# Mutations in a minibinder against TATA-box-binding protein

The target was the TATA-box-binding protein of *Panagrellus redivivus*.

Target sequence: MSLEYKIVNVVATCDLGVRINLANYARTNVASVQYNPDVFRAAITRLKDPSSTILVFHTGRLVITGAKTCDTARSQADRMKRLLKIRKAPMSFKVQNIVTTASCHKSINLVALYAQIVTHAQDKIKSVTYEVEIFSGLQIKLNQGCIIVFSSGKIIVTGFTSRSLINECYDEISSFLTQYGSSFIRASSIGI

Starting binder sequence: MKKKGRKLTKEEKIKALEKLKKLVEKYFDEEDVESVESLMEFVKNPDYEGYNDFFEDISEIRI

Structure prediction before any mutation:
């Protein structure tokens, strides 16, 4: 496989199964919790080591973001359960989005890439968009997820919730680059 | 004092809140949706200041 990716963000939701007194929570955690119910009726918790941001709703629901792995996102949910002293109900936890990045380490002609995708598109591609005056990346929307390609060779894959589907997506990207890359990849773009 | 990066524009804050609203609409209760909608109304207020670090963090929520 010619592309190695890393996870750069995980978004998850959690249902703790009990209602939460947000005023008490914020009052007892003043250093890490921001809560102004006149503006936003959720408590914003910033955790460190590892870093993440967690929205706490009085319904007992959490939004977890900023985690760098799915395991970290789950451990932060478990940490919140302990912090809130919730002992009995099973925790519902679901990964909602995984953002990954990779690089082919070569400049990409995005106009030429667009043409190759349109020519060789498979059924799973719902749309391809490159409008440089609006956004500098080429966007490929899939049935599940999205691929963004930049002229620097940077690639972002987002919208998947499963590592196996992400791996399949990158395998397909690698195969396309191998098969058609001579049409749009520049090994050296200096002065050319 | 914590430095996180640039301040988001009003438009960037609204876009981040639309993403949060979609997530909450799909999986949470109407009360939770109303909480996000209330914040969206405050952000539209020209005198509103607050939550800049929060908006930077949630702007990474992607479809």
């Amino acid at each position: 496989m010619s592309l190695e990716y890393k996870i750069v963000n995980v978004v998850a939701t959690c249902d703790l199964g009990v209602r939460i007194n947000l005023a008490n929570y914020a009052r007892t955690n003043v250093a890490s919790v921001q809560y102004n119910p006149d503006v936003f009726r959720a408590a914003i918790t910033r955790l460190k080591d590892p870093s993440s941001t967690i929205l706490v709703f009085h319904t007992g629901r959490l939004v977890i973001t900023g985690a760098k792995t799915c395991d970290t996102a789950r451990s932060q949910a478990d940490r919140m359960k302990r912090l809130l002293k919730i002992r009995k109900a099973p925790m519902s936890f679901k990964v909602q989005n995984i953002v990954t990045t990779a690089s082919c380490h070569k400049s990409i002609n995005l106009v030429a890439l667009y043409a190759q995708i349109v020519t060789h598109a498979q059924d799973k591609i719902k749309s391809v968009t490159y409008e440089v005056e609006i956004f500098s990346g080429l966007q490929i929307k899939l049935n599940q997820g999205c691929i963004i390609v930049f002229s620097s060779g940077k690639i972002i894959v987002t919208g998947f919730t499963s590592r196996s589907l992400i791996n399949e997506c990158y395998d397909e990207i690698s195969s396309f680059l191998t098969q058609y890359g001579s049409s749009f990849i520049r090994a050296s773009s200096i002065g050319i | 004092m914590k430095k996180k990066g640039r301040k988001l524009t009003k438009e960037e804050k609204i876009k981040a809140l639309e993403k949060l609203k979609k997530l909450v609409e799909k999986y949470f209760d109407e009360e939770d949706v109303e909480s996000v909608e209330s914040l969206m109304e405050f952000v539209k207020n020209p005198d509103y200041e607050g939550y800049n670090d929060f908006f930077e963090d949630i702007s990474e929520i992607r479809i």

All structures and effects described here were computed predictions, and none was measured in a laboratory.

## Helix 2 and the preceding loop

The first mutant combined p.Asp29Gly and p.Leu39Ala, and its predicted affinity was higher than the starting binder's. Loop residue 29 gave up its salt bridge to target Arg61, while the smaller Ala39 in helix 2 still rested against target Phe40. Binder Leu20 exchanged contact with target Val63 for Phe40, suggesting local repacking. Neither mutation was tested alone, and both entered the baseline.

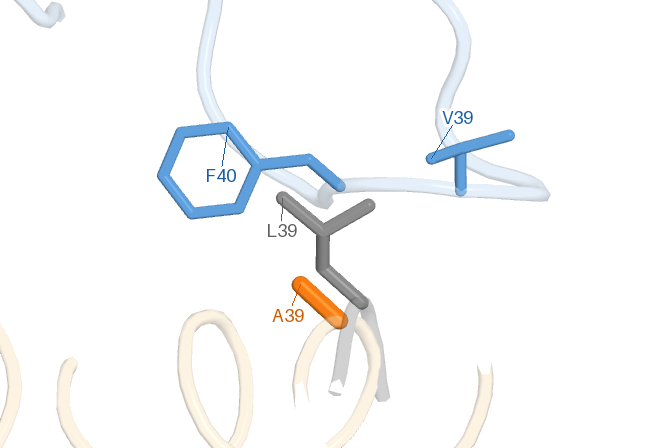
The p.Leu39Ala site, with the old side chain in gray, the new one in orange, and target Val39 and Phe40 in blue. Each close-up shows one of several predicted models, with close polar atoms joined by dashes; the text counts only contacts that most of the models share.

Pairing p.Phe28Asp with p.Glu31Asp made predicted affinity much lower, so the baseline stood. Binder Phe28 had lain against target Thr13, Phe57, Arg61, Leu62 and Val63, and Glu31 had formed a salt bridge with target Arg19. The mutant could not be placed reliably. A charge on that largely nonpolar patch was probably costly, as might have been the shorter reach of Asp31.

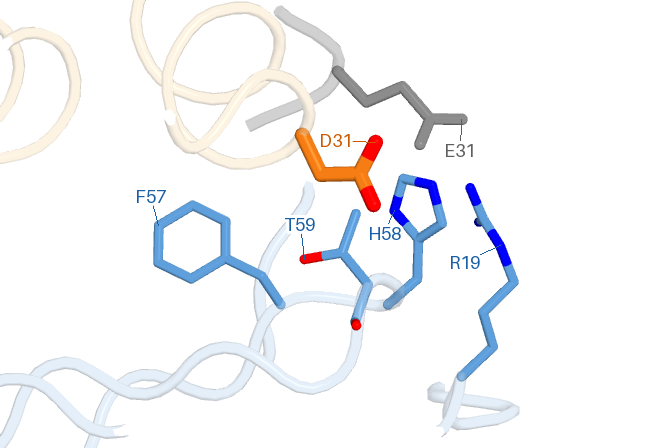
The p.Glu31Asp mutation, overlaid on the baseline pose, near target Arg19, His58 and Thr59.

The mutant carrying p.Phe28Tyr and p.Phe54Arg had lower predicted affinity and was dropped. Its pose was uncertain, but both mutations added polarity at hydrophobic contacts: a hydroxyl near target Phe57 and Val63, and a charge where binder Phe54, in helix 3, had met target Phe40 and Ile44.

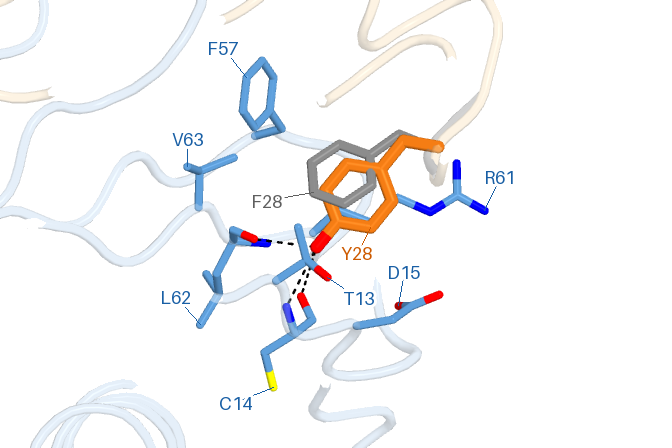
The p.Phe28Tyr mutation among target Thr13, Phe57, Arg61 and Val63.

With p.Leu20Ile and p.Ala39Glu, predicted affinity was far lower, and neither was kept. Both original residues had touched target Phe40, and Leu20 also reached target Leu55. No dependable complex emerged. Glutamate may have been poorly tolerated beside the aromatic ring, or the β-branched isoleucine may have disturbed helix 1.

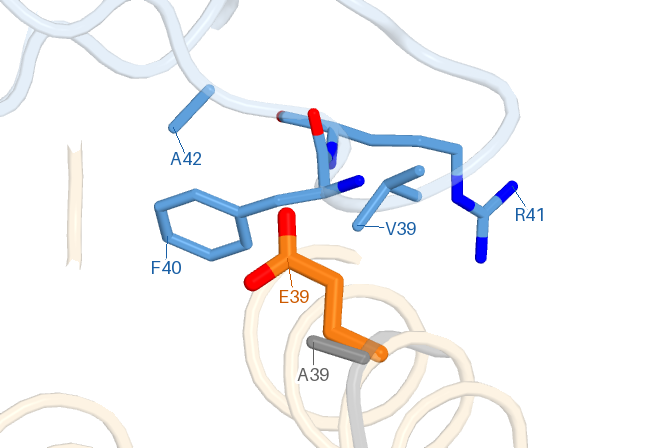
The p.Ala39Glu mutation, superimposed on the baseline pose, beside target Val39, Phe40 and Arg41.

Introducing p.Glu34Leu and p.Ala39Gly gave much lower predicted affinity, leaving the baseline unchanged. Binder Glu34 had hydrogen-bonded to target Arg41 through its backbone, which leucine could in principle also do. Glycine removed the methyl group facing target Phe40 and might have loosened helix 2, although the model was too uncertain to show this.

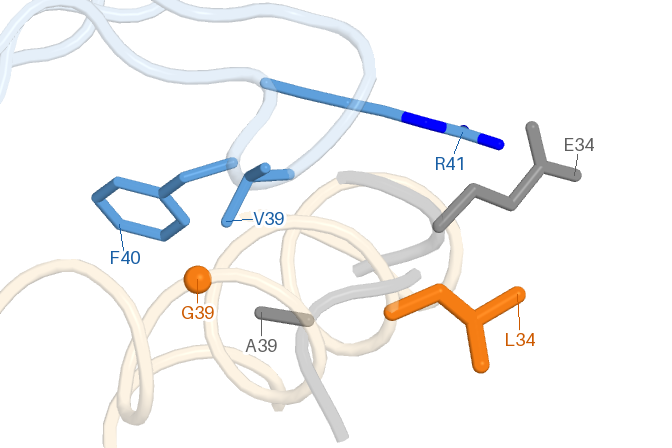
The p.Ala39Gly and p.Glu34Leu mutations with target Val39, Phe40 and Arg41.

## The acidic residues of helix 3

The combination of p.Glu31Thr and p.Asp57Glu lowered predicted affinity and was set aside. In the baseline, Glu31 paired with target Arg19 and hydrogen-bonded to target His58, while Asp57 paired with target Arg46. The new contacts were unresolved, but threonine could not supply a salt bridge, and the longer Glu57 may have fitted less well.

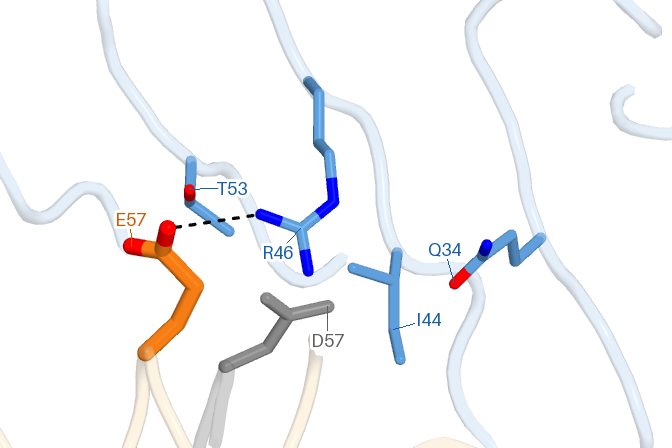
The p.Asp57Glu mutation near target Gln34, Ile44, Arg46 and Thr53.

A triple mutant, p.Leu20Asn, p.Asp53Glu and p.Glu60Gln, showed far lower predicted affinity and was discarded. Binder Asp53 had used its backbone to bond with target Arg46, and Glu60 had only grazed target Asn9 and Thr65. Without a trustworthy pose, one plausible explanation was that polar Asn20 could not replace leucine against target Phe40 and Leu55.

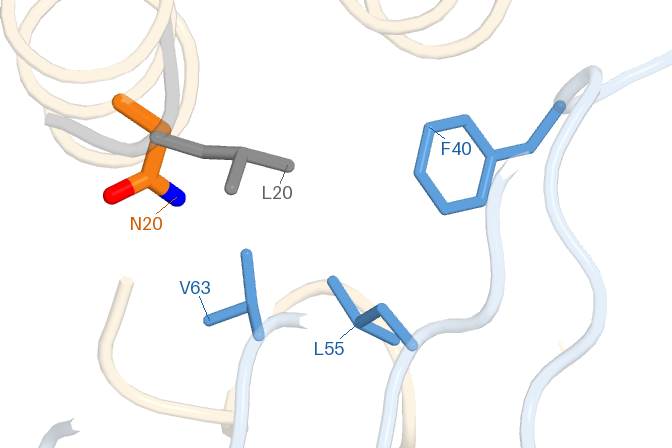
The p.Leu20Asn mutation, placed on the baseline pose, with target Phe40, Leu55 and Val63.

Together, p.Phe28Leu, p.Ser35His and p.Asp57Pro produced lower predicted affinity and were not adopted. Binder Ser35 had sat against target Arg41 and Phe57, hydrogen-bonding to the arginine's backbone. Histidine may have crowded that site, while proline removed the charge facing target Arg46 and could have distorted helix 3. The placement was unreliable, and the effect of Leu28 could not be separated.

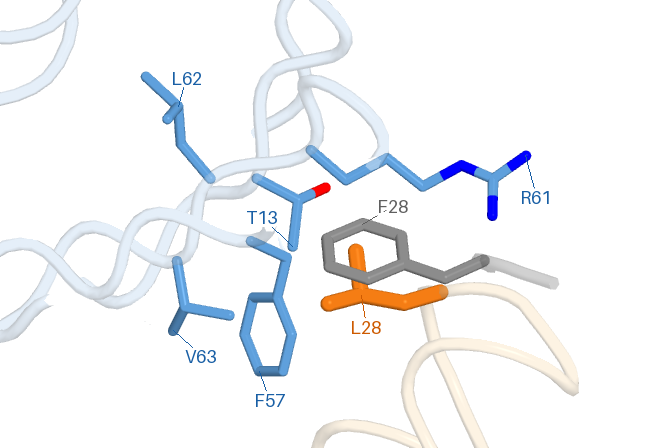
The p.Phe28Leu mutation beside target Thr13, Phe57, Arg61, Leu62 and Val63.

## Along helices 1 and 2

When p.Phe28Leu was combined with p.Phe42Tyr, predicted affinity was higher, and this mutant became the baseline. Leu28 lost target Leu62 but held Thr13, Phe57, Arg61 and Val63, so that patch did not require an aromatic ring. Tyr42 touched target Val39, as phenylalanine had. Binder Leu23 lost target Thr13 and Gln96, and binder Tyr27 lost its hydrogen bond to Gln96. These contacts did not explain the gain.

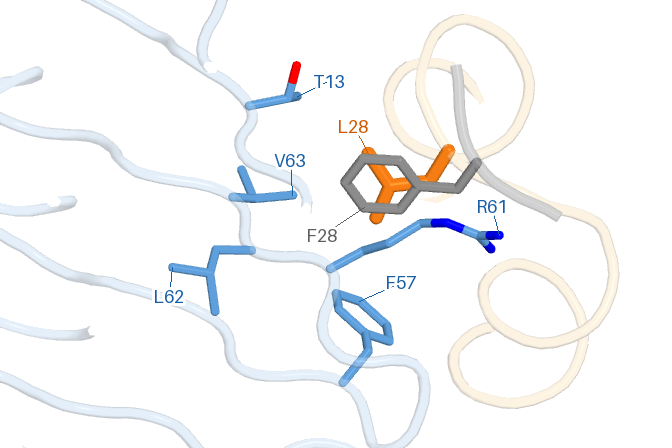
The p.Phe28Leu mutation against target Thr13, Phe57, Arg61, Leu62 and Val63.

The charge reversals p.Glu31Arg and p.Asp32Arg left predicted affinity much lower and were rejected. Binder Glu31 and Asp32 had formed salt bridges with target Arg19 and Arg61, and hydrogen bonds with target His58 and Thr59, respectively. Arginines probably turned attraction into repulsion, consistent with the lack of a well-defined binding mode.

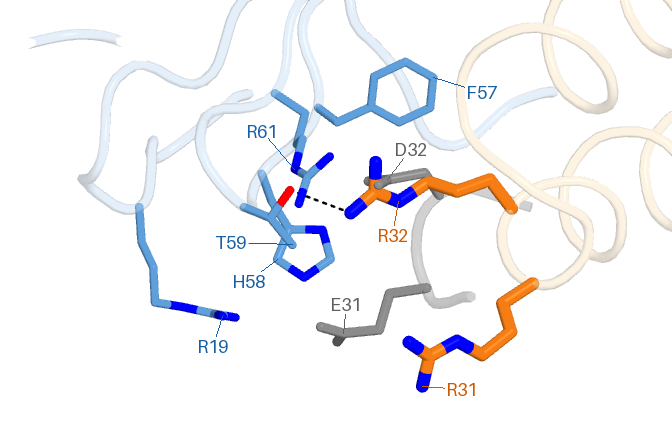
The p.Glu31Arg and p.Asp32Arg mutations with target Arg19, His58, Thr59 and Arg61.

For p.Leu20Ser with p.Tyr51Val, predicted affinity was far lower, and the baseline was retained. Binder Leu20 had contacted target Leu55, and loop residue Tyr51 had covered target Asn36 and Val39. The smaller replacements may have left both sites underfilled, though the mutant's position remained uncertain.

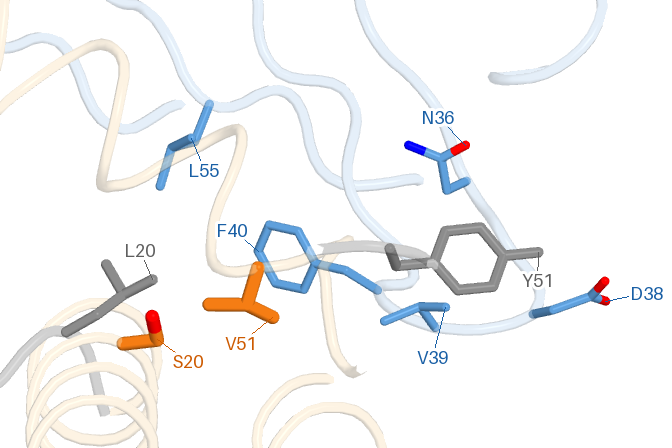
The p.Leu20Ser and p.Tyr51Val mutations, overlaid on the baseline pose, with target Asn36, Val39, Phe40 and Leu55.

In helix 1, p.Lys15Glu and p.Tyr27Ala yielded higher predicted affinity and were carried forward. Residue 15 had no persistent target contact in either form. Ala27 still met target Thr13 and Gln96, and binder Leu23 regained its contact with Gln96. Removing the bulky ring may have let the helix settle, although Glu15 could have contributed indirectly.

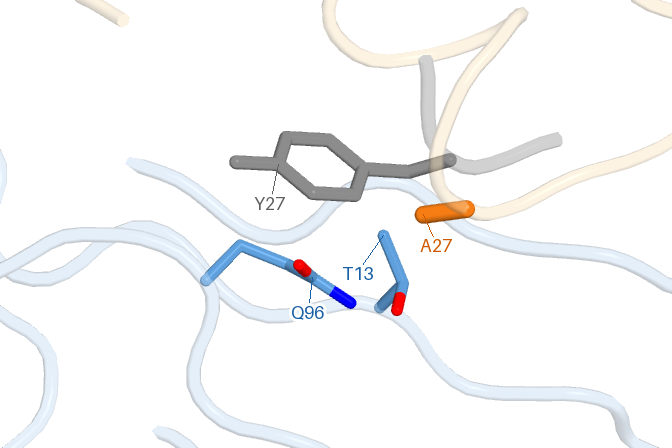
The p.Tyr27Ala mutation next to target Thr13 and Gln96.

## Around target Phe40 and Arg41

The mutant bearing p.Met1Leu, p.Ser38Asp and p.Asn52Gln had higher predicted affinity and replaced the baseline. At position 38 in helix 2, a hydrogen bond to target Arg41 became a salt bridge. This was the likeliest cause, though unproven, since residues 1 and 52 made no lasting target contact. Elsewhere, binder Phe54 gained target Asn36, Ile61 gained target Thr53, and Leu20 lost target Phe40.

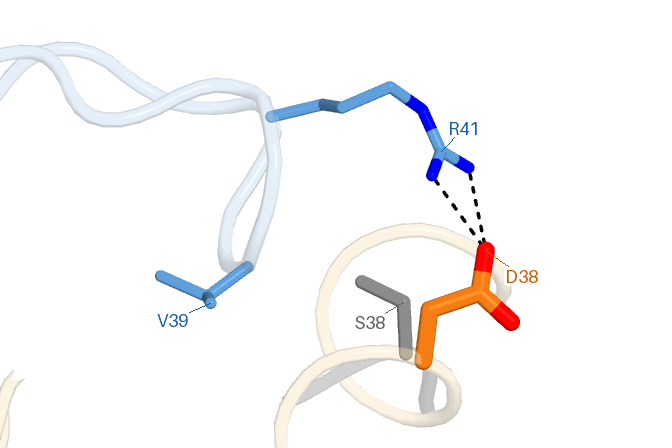
The p.Ser38Asp mutation with target Val39 and Arg41.

Combining p.Ser35Asn and p.Phe54Lys resulted in much lower predicted affinity, and both were abandoned. Binder Phe54 had nestled among target Asn36, Val39, Phe40 and Ile44, a mostly hydrophobic site probably ill-suited to lysine. Asparagine may also have been too large beside target Arg41 and Phe57. No credible pose was available to distinguish these explanations.

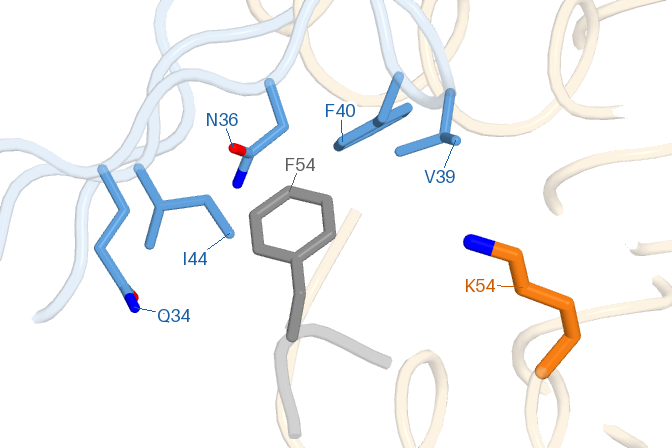
The p.Phe54Lys mutation, superimposed on the baseline pose, among target Asn36, Val39, Phe40 and Ile44.

With p.Glu34Asp, p.Asp38Asn and p.Phe54Tyr, predicted affinity was lower, so the baseline held. Asp34 made a backbone hydrogen bond to target Arg41, but neutral Asn38 merely touched that arginine, losing the salt bridge. Tyr54 left target Phe40, reached Gln34 and hydrogen-bonded to the backbone of Asn36, while binder Ile58 lost target Ile44. The new hydrogen bonds apparently did not offset the lost charge pairing and packing.

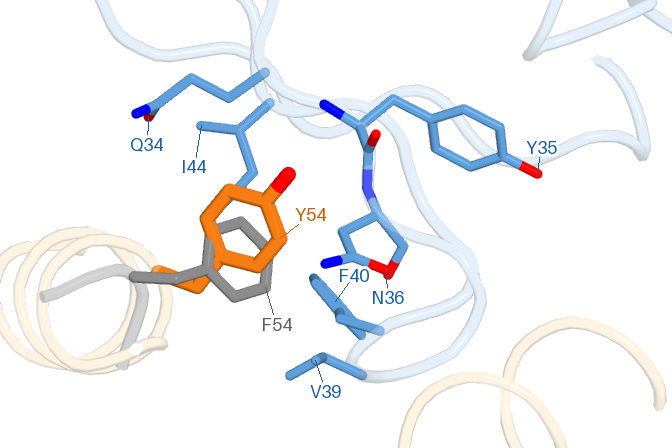
The p.Phe54Tyr mutation near target Gln34, Asn36, Val39, Phe40 and Ile44.

After p.Ser35Ala and p.Ser59Ala, predicted affinity was essentially unchanged, and the baseline was kept. Ala35 lay against target Arg41 and Phe57 just as serine had, and residue 59 had no stable target contact either way. Small size therefore seemed more important than the hydroxyl at position 35.

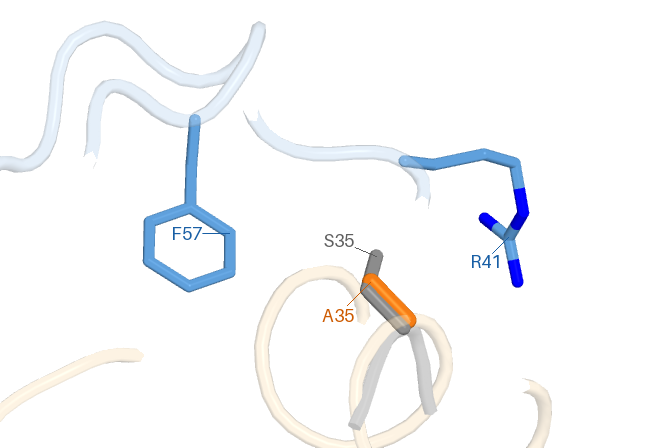
The p.Ser35Ala mutation beside target Arg41 and Phe57.

## The whole interface

The best design carried p.Met1Leu, p.Lys15Glu, p.Tyr27Ala, p.Phe28Leu, p.Asp29Gly, p.Ser38Asp, p.Leu39Ala, p.Phe42Tyr and p.Asn52Gln. Its predicted affinity was much higher than the starting binder's, and its interface was modelled with confidence.

Final binder sequence: LKKKGRKLTKEEKIEALEKLKKLVEKALGEEDVESVEDAMEYVKNPDYEGYQDFFEDISEIRI

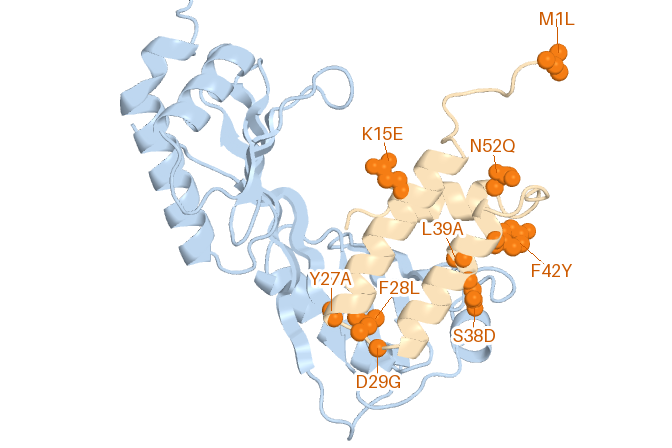
The final complex, with the target in pale blue, the binder in pale orange, and side chains that differ from the start as orange spheres.

The predictions favored acidic residues at binder positions 31, 32 and 38, facing target Arg19, Arg61 and Arg41, respectively. They also favored hydrophobic packing: Leu20 on target Leu55, leucine or phenylalanine at 28 on target Phe57 and Val63, Phe54 on target Phe40 and Ile44, and aromatic rings at 42 and 51 on target Val39. Small side chains suited the close approaches, with alanine at 27 and 39 and serine or alanine at 35.

The predictions disfavored mutants with positive charge at 31 and 32, polar or charged replacements at 20, 28 or 54, larger residues at 35, or glutamate or glycine at 39. Because every mutant combined several mutations, these preferences for individual positions remained inferences.